User: My target is a Crp/Fnr family transcriptional regulator from Gammaproteobacteria: MFVPTPLNLPKPQRRLLRLYSGLDDGRKSTLLAFAEFLAQQQEEDAAMPGVSEPEQAQPPGDIPRPEEETVVAAMRRLTETYPMIERDALLDRATSLMMAHMLQGQPAVEVIDELEALFSQHYQVYLQKFSA

My starting design is an 84-residue minibinder: SDSVKEVMKNVVEELFKIVNRPEVKKYFGKTREDIIELIKEIEKAINEGDLKLALFLIEILFKAIFEIFRLLKEEKEKEKEKSR

Predicted starting complex, target first:
Amino acid sequence: MFVPTPLNLPKPQRRLLRLYSGLDDGRKSTLLAFAEFLAQQQEEDAAMPGVSEPEQAQPPGDIPRPEEETVVAAMRRLTETYPMIERDALLDRATSLMMAHMLQGQPAVEVIDELEALFSQHYQVYLQKFSA
Amino acid sequence: SDSVKEVMKNVVEELFKIVNRPEVKKYFGKTREDIIELIKEIEKAINEGDLKLALFLIEILFKAIFEIFRLLKEEKEKEKEKSR
Repeated sequence: MFVPTPLNLPKPQRRLLRLYSGLDDGRKSTLLAFAEFLAQQQEEDAAMPGVSEPEQAQPPGDIPRPEEETVVAAMRRLTETYPMIERDALLDRATSLMMAHMLQGQPAVEVIDELEALFSQHYQVYLQKFSA
Repeated sequence: SDSVKEVMKNVVEELFKIVNRPEVKKYFGKTREDIIELIKEIEKAINEGDLKLALFLIEILFKAIFEIFRLLKEEKEKEKEKSR
């Protein structure tokens, strides 16, 4: 006995389909190509989870914090400092911090301090993989 | 990789048009310079071939725009309730 599957897509997926359907051909092609790129990156991560992990933890880059820095510049610096941390693990929190600055006016120094704490916290989790 | 760079540049160009819409722009009024800088950093990352950074920053920009649309929708619903 088959139960009919309802066409009840989540709100973000319904919105995506609606937007795609309304795009001209050039923009449809761009959206599809970018979606294929994202899907390919996710598949590559799943198919080759960590090419041969090193036996010892990768240290953070030695990149000093400037005296003055924008939040965006800090984000670039921190991603270079911690290349071993998966970006997807950071995305939700990094986005919230960036929006606290951009939409709610939280001072850049405070947001940068929180971003540094975020990256450092994830680096500590990364280090736990190497605990015997 | 050059074709991926071209796709990312097209995506960034479309996102730039969205952030310049009046209703979106007002949410970035105090921090519009930061949005312009974010777009410039994305373009810089693409040109340098740092596609992981470019993707990360694009996703942040996309999510910020999505949050603004959510807030705009809530304002519209609140206005409807008030006018009833």

How does it sit?

Reply: The binder's first helix lies against the target's Phe34 and Phe37. Its third helix runs past the target's His101, Val72 and Arg76, and its fourth covers a largely hydrophobic surface including Met75, Leu91, Met98 and Met99. These structures, and every gain, loss or tie that follows, are computed rather than measured.

User: If I introduce Glu59Gln+Lys63Arg, does predicted binding go down?

Reply: No, it goes up, and this becomes the running best. Both edits are in the fourth helix. Gln59 still touches the target's Leu91 but no longer puts a negative charge near its Asp88. Arg63, like the lysine, lies against the target's Leu91 and Thr95 and forms a salt bridge with Asp92. Relieved repulsion is a plausible cause, though either edit could contribute.

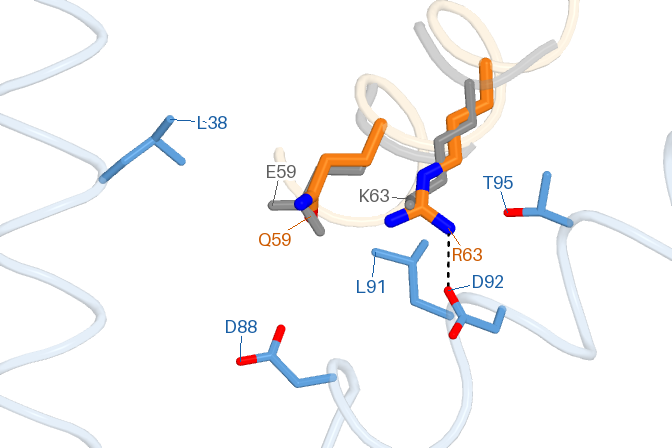
Glu59Gln+Lys63Arg, with old side chains gray, new ones orange, and target residues including Asp88, Leu91, Asp92 and Thr95 blue. The close-ups each come from a single predicted structure, whose polar contacts are dashed; the text goes by what most predictions agree on, which may be fewer bonds.

User: Does Phe56Arg+Arg63His improve binding to the target?

Reply: No, predicted binding is far worse, and there is no reliable bound structure to inspect. In the running best, the binder's Phe56 nestles among the target's Met75, Thr79, Arg87, Leu90 and Leu91. Putting a charge in that mostly greasy pocket is probably costly, and histidine is a poor substitute in the salt bridge to the target's Asp92.

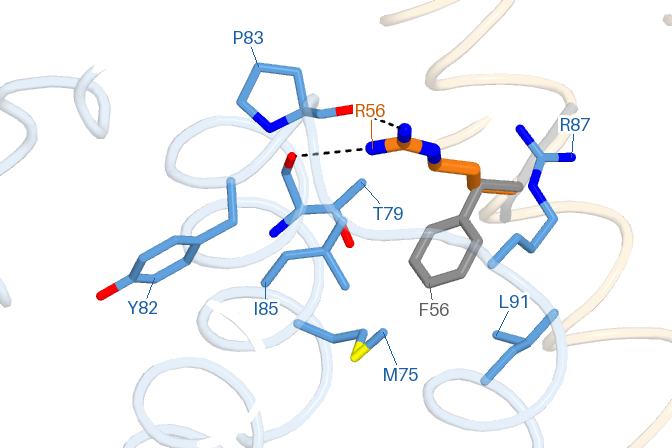
Phe56Arg, with target residues including Met75, Thr79, Arg87 and Leu91.

User: If the binder carried Ile35Phe+Arg63Met, would its binding get stronger?

Reply: No, it is predicted to weaken instead. Phe35, in the third helix, meets the target's Met102 as isoleucine does. Met63 keeps the target's Thr95 but loses Leu91 and the Asp92 salt bridge. Those losses may explain the drop, although the bulkier Phe35 could share the blame.

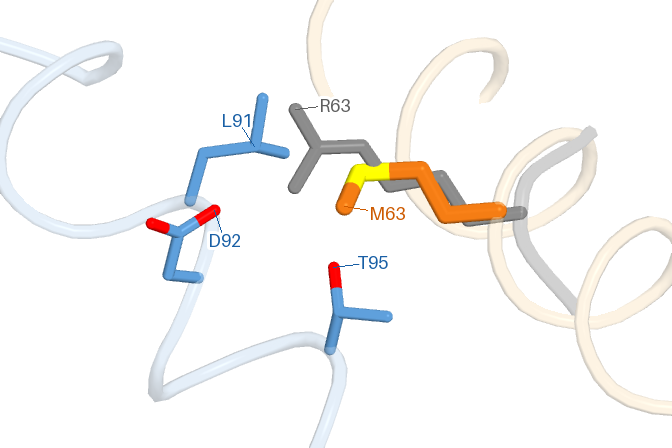
Arg63Met, with the target's Leu91, Asp92 and Thr95.

User: So if I introduce Asp34Ala, does binding go down?

Reply: No, it holds steady in the prediction. This third-helix position gives up a hydrogen bond to the target's His101 and touches Met102 instead. The binder's Glu37 loses the target's Thr70 and Val72, while its Thr31 and Leu71 pick up the target's Leu103. The hydrogen bond seems dispensable, perhaps because new packing compensates.

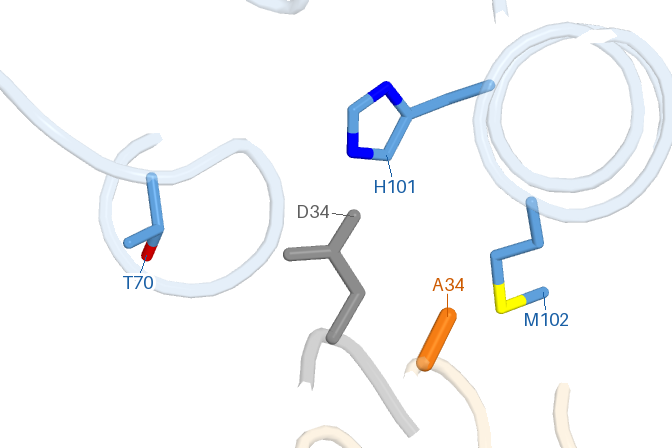
Asp34Ala, with the target's Thr70, His101 and Met102.

User: Does Leu38Ile improve binding?

Reply: No, it's predicted to be roughly neutral. In the third helix, the binder's Leu38 rests on the target's Val72, and isoleucine also reaches Met98 and Met102. Either hydrophobic shape appears to suit this spot, and the extra contacts bring no clear benefit.

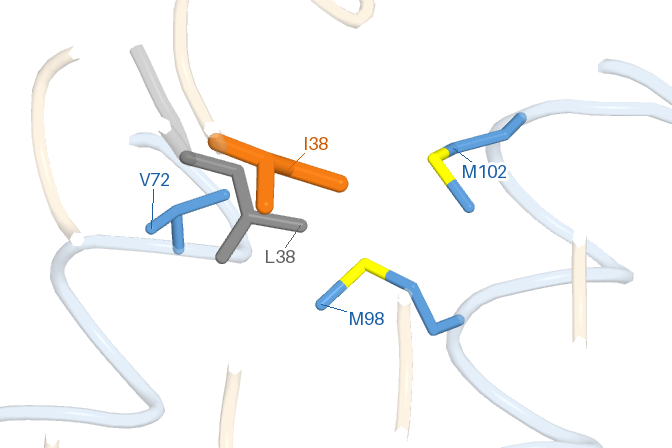
Leu38Ile, with the target's Val72, Met98 and Met102.

User: With Glu37Ser+Leu57Phe, would binding get stronger?

Reply: No, the computed binding stays about the same. The short Ser37 loses glutamate's hydrogen bond to the target's Thr70 and only grazes Val72. In the fourth helix, Phe57 settles against the target's Met75 and Arg76, where leucine just brushes Met75. A loss and a gain may cancel, or neither may matter much.

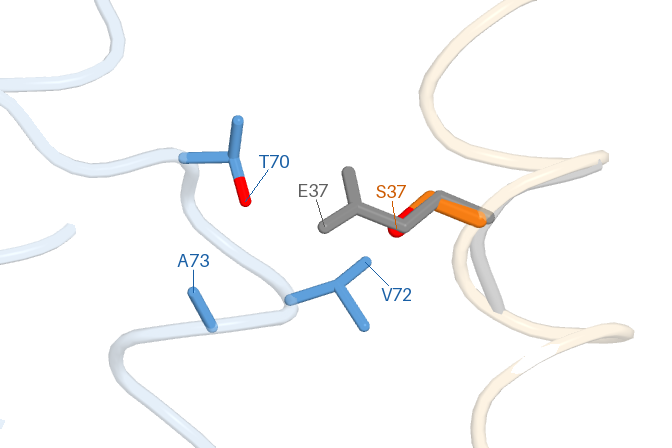
Glu37Ser, with the target's Thr70, Val72 and Ala73.

User: If I introduce Phe56Tyr+Glu67Lys, does binding go down?

Reply: Yes, it drops sharply in the prediction. Tyr56 stays in the pocket but loses the target's Leu90. Lys67, further along the fourth helix, touches the target's Met99 and Leu103 just as glutamate does. The pocket may dislike a hydroxyl, but this pair alone cannot separate that from the charge reversal.

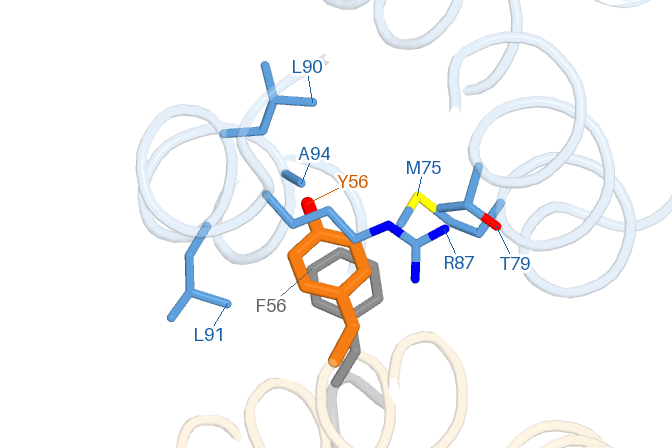
Phe56Tyr, with target residues including Met75, Arg87, Leu90 and Leu91.

User: Does Leu55Thr+Ala64Lys improve binding to the target?

Reply: No, it makes predicted binding much worse. Both sit in the fourth helix. The binder's Leu55 presses on the target's Phe34, Phe37 and Leu38, whereas threonine only skims the latter two. Lys64 trades alanine's contact with the target's Met99 for Met102 and Leu103, and the binder's Phe56 slips off the target's Leu90. Both edits bring polar groups to hydrophobic surfaces, so either could be responsible.

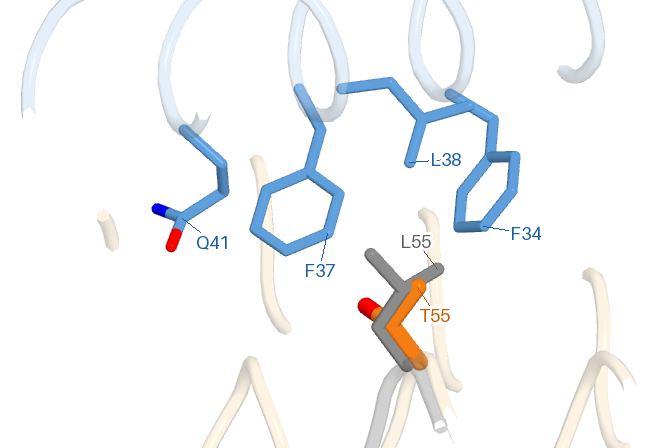
Leu55Thr, with the target's Phe34, Phe37, Leu38 and Gln41.

User: If the binder carried Asp34Glu+Leu53Ala, would binding get stronger?

Reply: No, it is expected to stay about the same. Glu34 keeps the hydrogen bond to the target's His101. In the fourth helix, Ala53 gives up most of leucine's contact with the target's Arg76 and Thr79. The binder's Ala45 and Asp50 now engage that arginine, through packing and a salt bridge respectively, which may make up the difference.

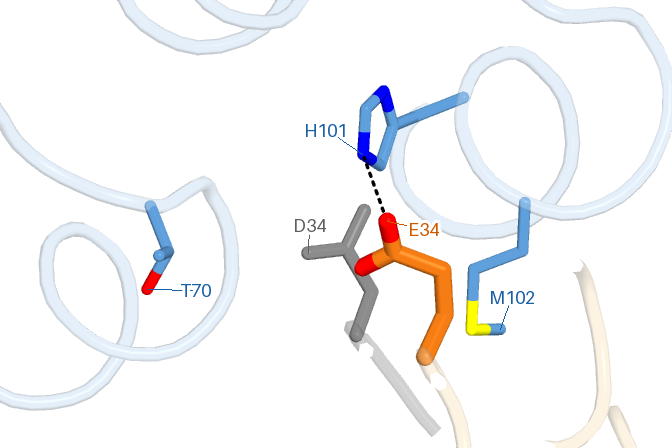
Asp34Glu, with the target's Thr70, His101 and Met102.

User: So if I introduce Glu67Lys by itself, does binding go down?

Reply: No, predicted binding holds steady. Lys67 keeps the target's Met99 and loses Leu103, so the sign of the charge seems to matter little here. This points to Phe56Tyr as the main cause of the earlier pair's large drop.

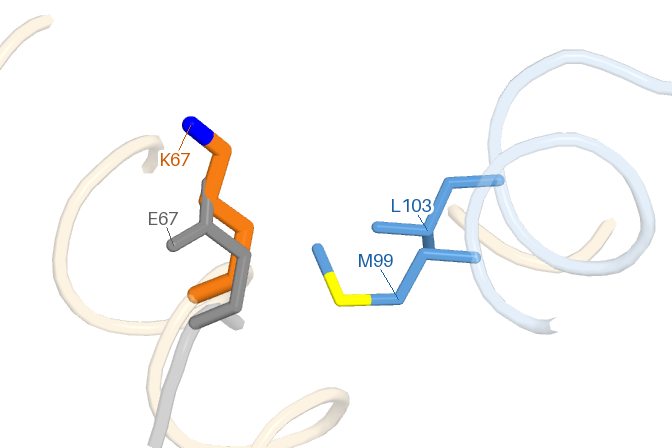
Glu67Lys, with the target's Met99 and Leu103.

User: Does Tyr27Phe improve binding?

Reply: No, it's roughly neutral in the model. The binder's Tyr27, in the second helix, only brushes the target's Met102 and Leu103, and phenylalanine brushes just Leu103. At the fringe of the interface, the hydroxyl apparently does little.

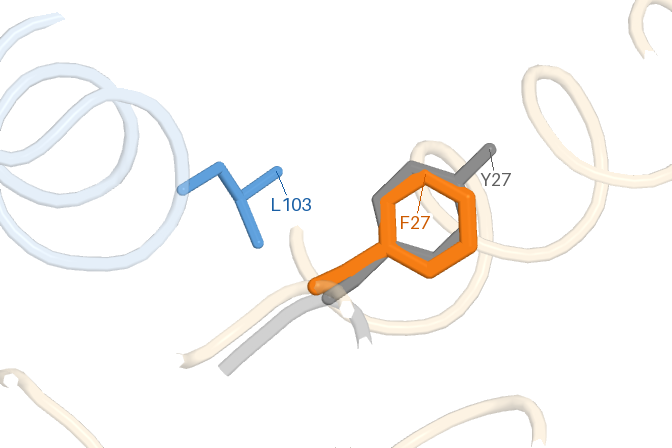
Tyr27Phe, with the target's Leu103.

User: If the binder carried Met8Tyr+Leu53Asn, would binding get stronger?

Reply: Yes, it is predicted to strengthen, making this the running best. In the first helix, methionine touches the target's Phe34 and Phe37, while Tyr8 keeps only Phe37. Asn53 swaps leucine's packing on the target's Arg76 and Thr79 for light contact with Thr79 and Arg87. An aromatic pairing or a polar residue near the arginines might help, but the contacts don't readily explain the gain.

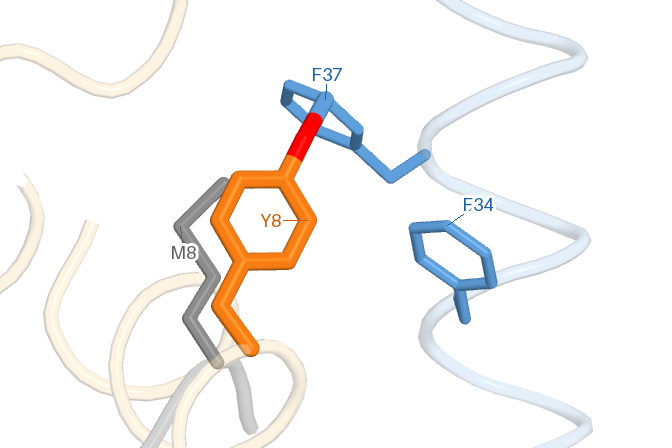
Met8Tyr, with the target's Phe34 and Phe37.

User: If I introduce Leu57Ile, does binding go down?

Reply: Yes, the computed binding drops. The binder's Leu57 only grazes the target's Met75, and isoleucine makes no lasting contact. That is little to lose, so the cause may lie within the binder: isoleucine branches close to the backbone and could fit less well beside the pocket-filling Phe56.

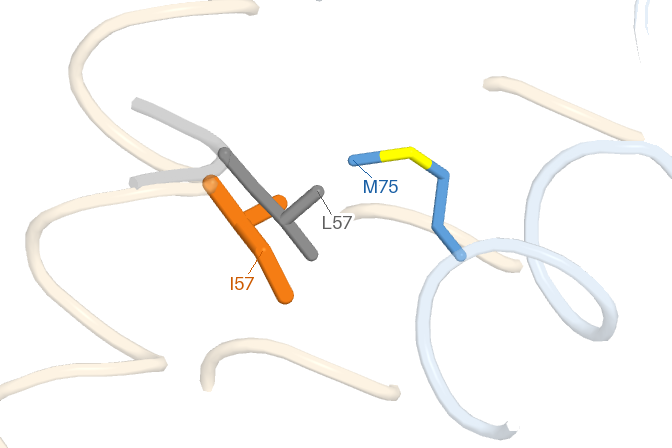
Leu57Ile, with the target's Met75.

User: Does Asn10Tyr+Arg63Met improve binding to the target?

Reply: No, it makes predicted binding far worse. In the first helix, Asn10 has no stable target contact, and tyrosine just reaches the target's Thr30. Met63 again loses the target's Leu91 and the Asp92 salt bridge. Every design replacing Arg63 so far has suffered, which suggests it matters, though each carries another edit.

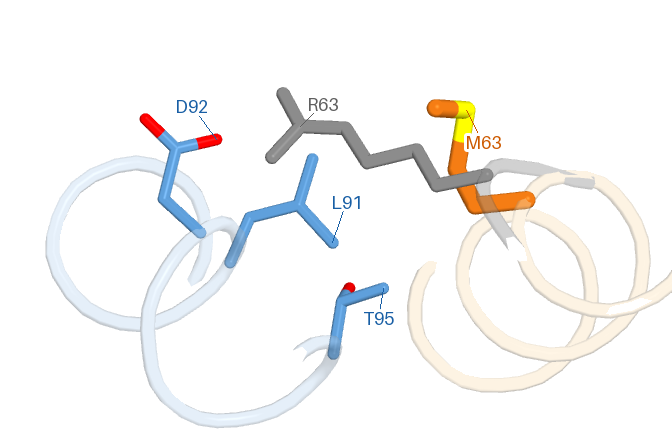
Arg63Met, with the target's Leu91, Asp92 and Thr95.

User: With Tyr8Phe+Thr31Ser, would binding get stronger?

Reply: No, it should stay about the same, by the prediction. Phe8 touches the target's Phe34 as well as Phe37. In the loop before the third helix, Ser31 keeps threonine's hydrogen bond to the backbone of the target's Met102 and adds one to that of His101. Either aromatic ring seems acceptable at 8, and either small hydroxyl side chain at 31.

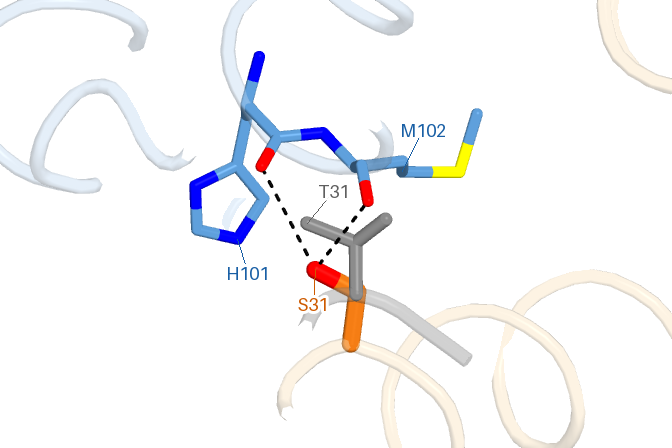
Thr31Ser, with the target's His101 and Met102.

User: So if I introduce Glu37Gly+Glu67Arg, does binding go down?

Reply: Yes, it is predicted to drop. Gly37 loses the hydrogen bond to the target's Thr70 and most contact with Val72, while Arg67 keeps the target's Met99 but not Leu103. The designs with Ser37 or Lys67 alone at these sites absorb similar losses, so glycine may be loosening the third helix, though arginine isn't cleared.

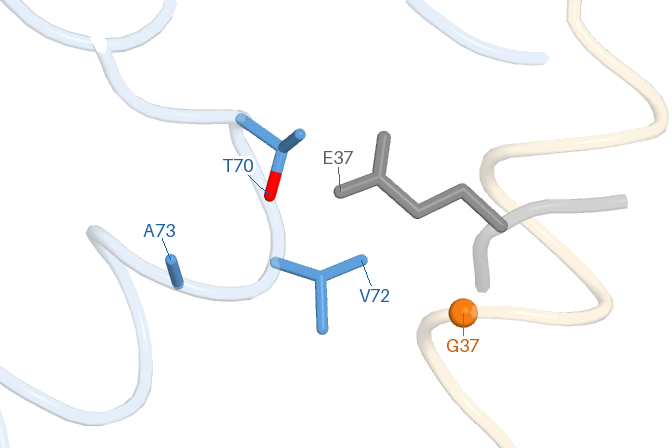
Glu37Gly, with the target's Thr70, Val72 and Ala73.

User: Does Glu67Asp improve binding?

Reply: No, it makes predicted binding worse. Asp67 keeps the target's Met99 and loses Leu103, but so does the tolerated lysine, so that loss is not a sufficient explanation. Aspartate may hold its charge too close to this hydrophobic surface, and it is also a poorer helix former.

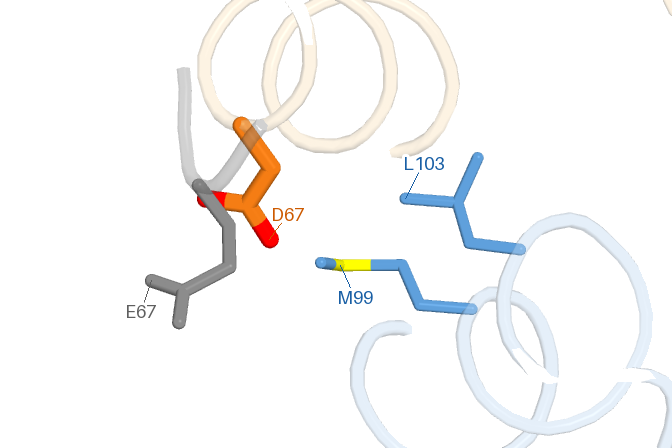
Glu67Asp, with the target's Met99 and Leu103.

User: If the binder carried Ala45Phe, would its binding get stronger?

Reply: Yes, it is predicted to strengthen, and this becomes the running best. In the third helix, Ala45 has no consistent target contact, whereas phenylalanine lies against the target's Arg76, a natural partner for an aromatic ring. The binder's Lys44 also no longer crowds that arginine with a like charge, and its Lys52 gains a hydrogen bond to the backbone of the target's Pro83. All of these may contribute.

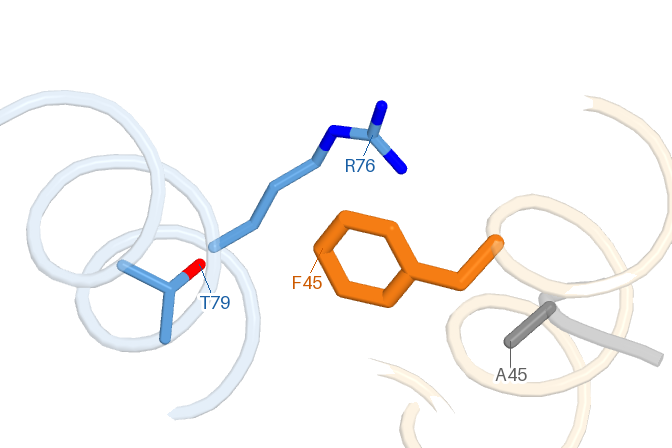
Ala45Phe, with the target's Arg76 and Thr79.

User: Which design is best overall?

Reply: The one carrying Met8Tyr+Ala45Phe+Leu53Asn+Glu59Gln+Lys63Arg: SDSVKEVYKNVVEELFKIVNRPEVKKYFGKTREDIIELIKEIEKFINEGDLKNALFLIQILFRAIFEIFRLLKEEKEKEKEKSR

Its predicted binding is far better than the starting design's, and its interface is modelled with confidence. In that structure, the binder's Tyr8 also hydrogen-bonds to the target's Glu44, and its Asn53 to the target's Arg87.

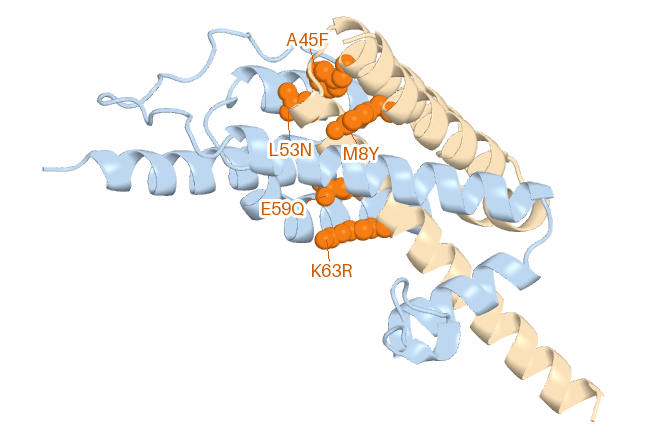
The whole final complex, with the target pale blue, the binder pale orange, and side chains that differ from the start as orange spheres.

User: What does this target want from a binder?

Reply: The predictions favor a hydrophobic center with well-matched polar residues around it. Binder position 56 wants phenylalanine in the pocket around the target's Met75, Leu90 and Leu91, where even tyrosine appears costly. Position 45 gains from phenylalanine against the target's Arg76, and 57 prefers leucine to isoleucine.

Evidence from paired edits is less certain. It favors arginine at binder position 63 for the target's Asp92, neutral glutamine at 59 near Asp88, and an aromatic ring at 8 against Phe37, alongside asparagine at 53. It also supports keeping the binder's Leu55 and Ala64 against hydrophobic target surfaces, and Thr31 or Ser31 bonded to the target's backbone. Binder positions 27, 34 and 38 tolerate the modest changes tried.

The predictions argue against polar or charged groups in the hydrophobic center, giving up the salt bridge at binder position 63, aspartate at 67 and, more tentatively, glycine at 37.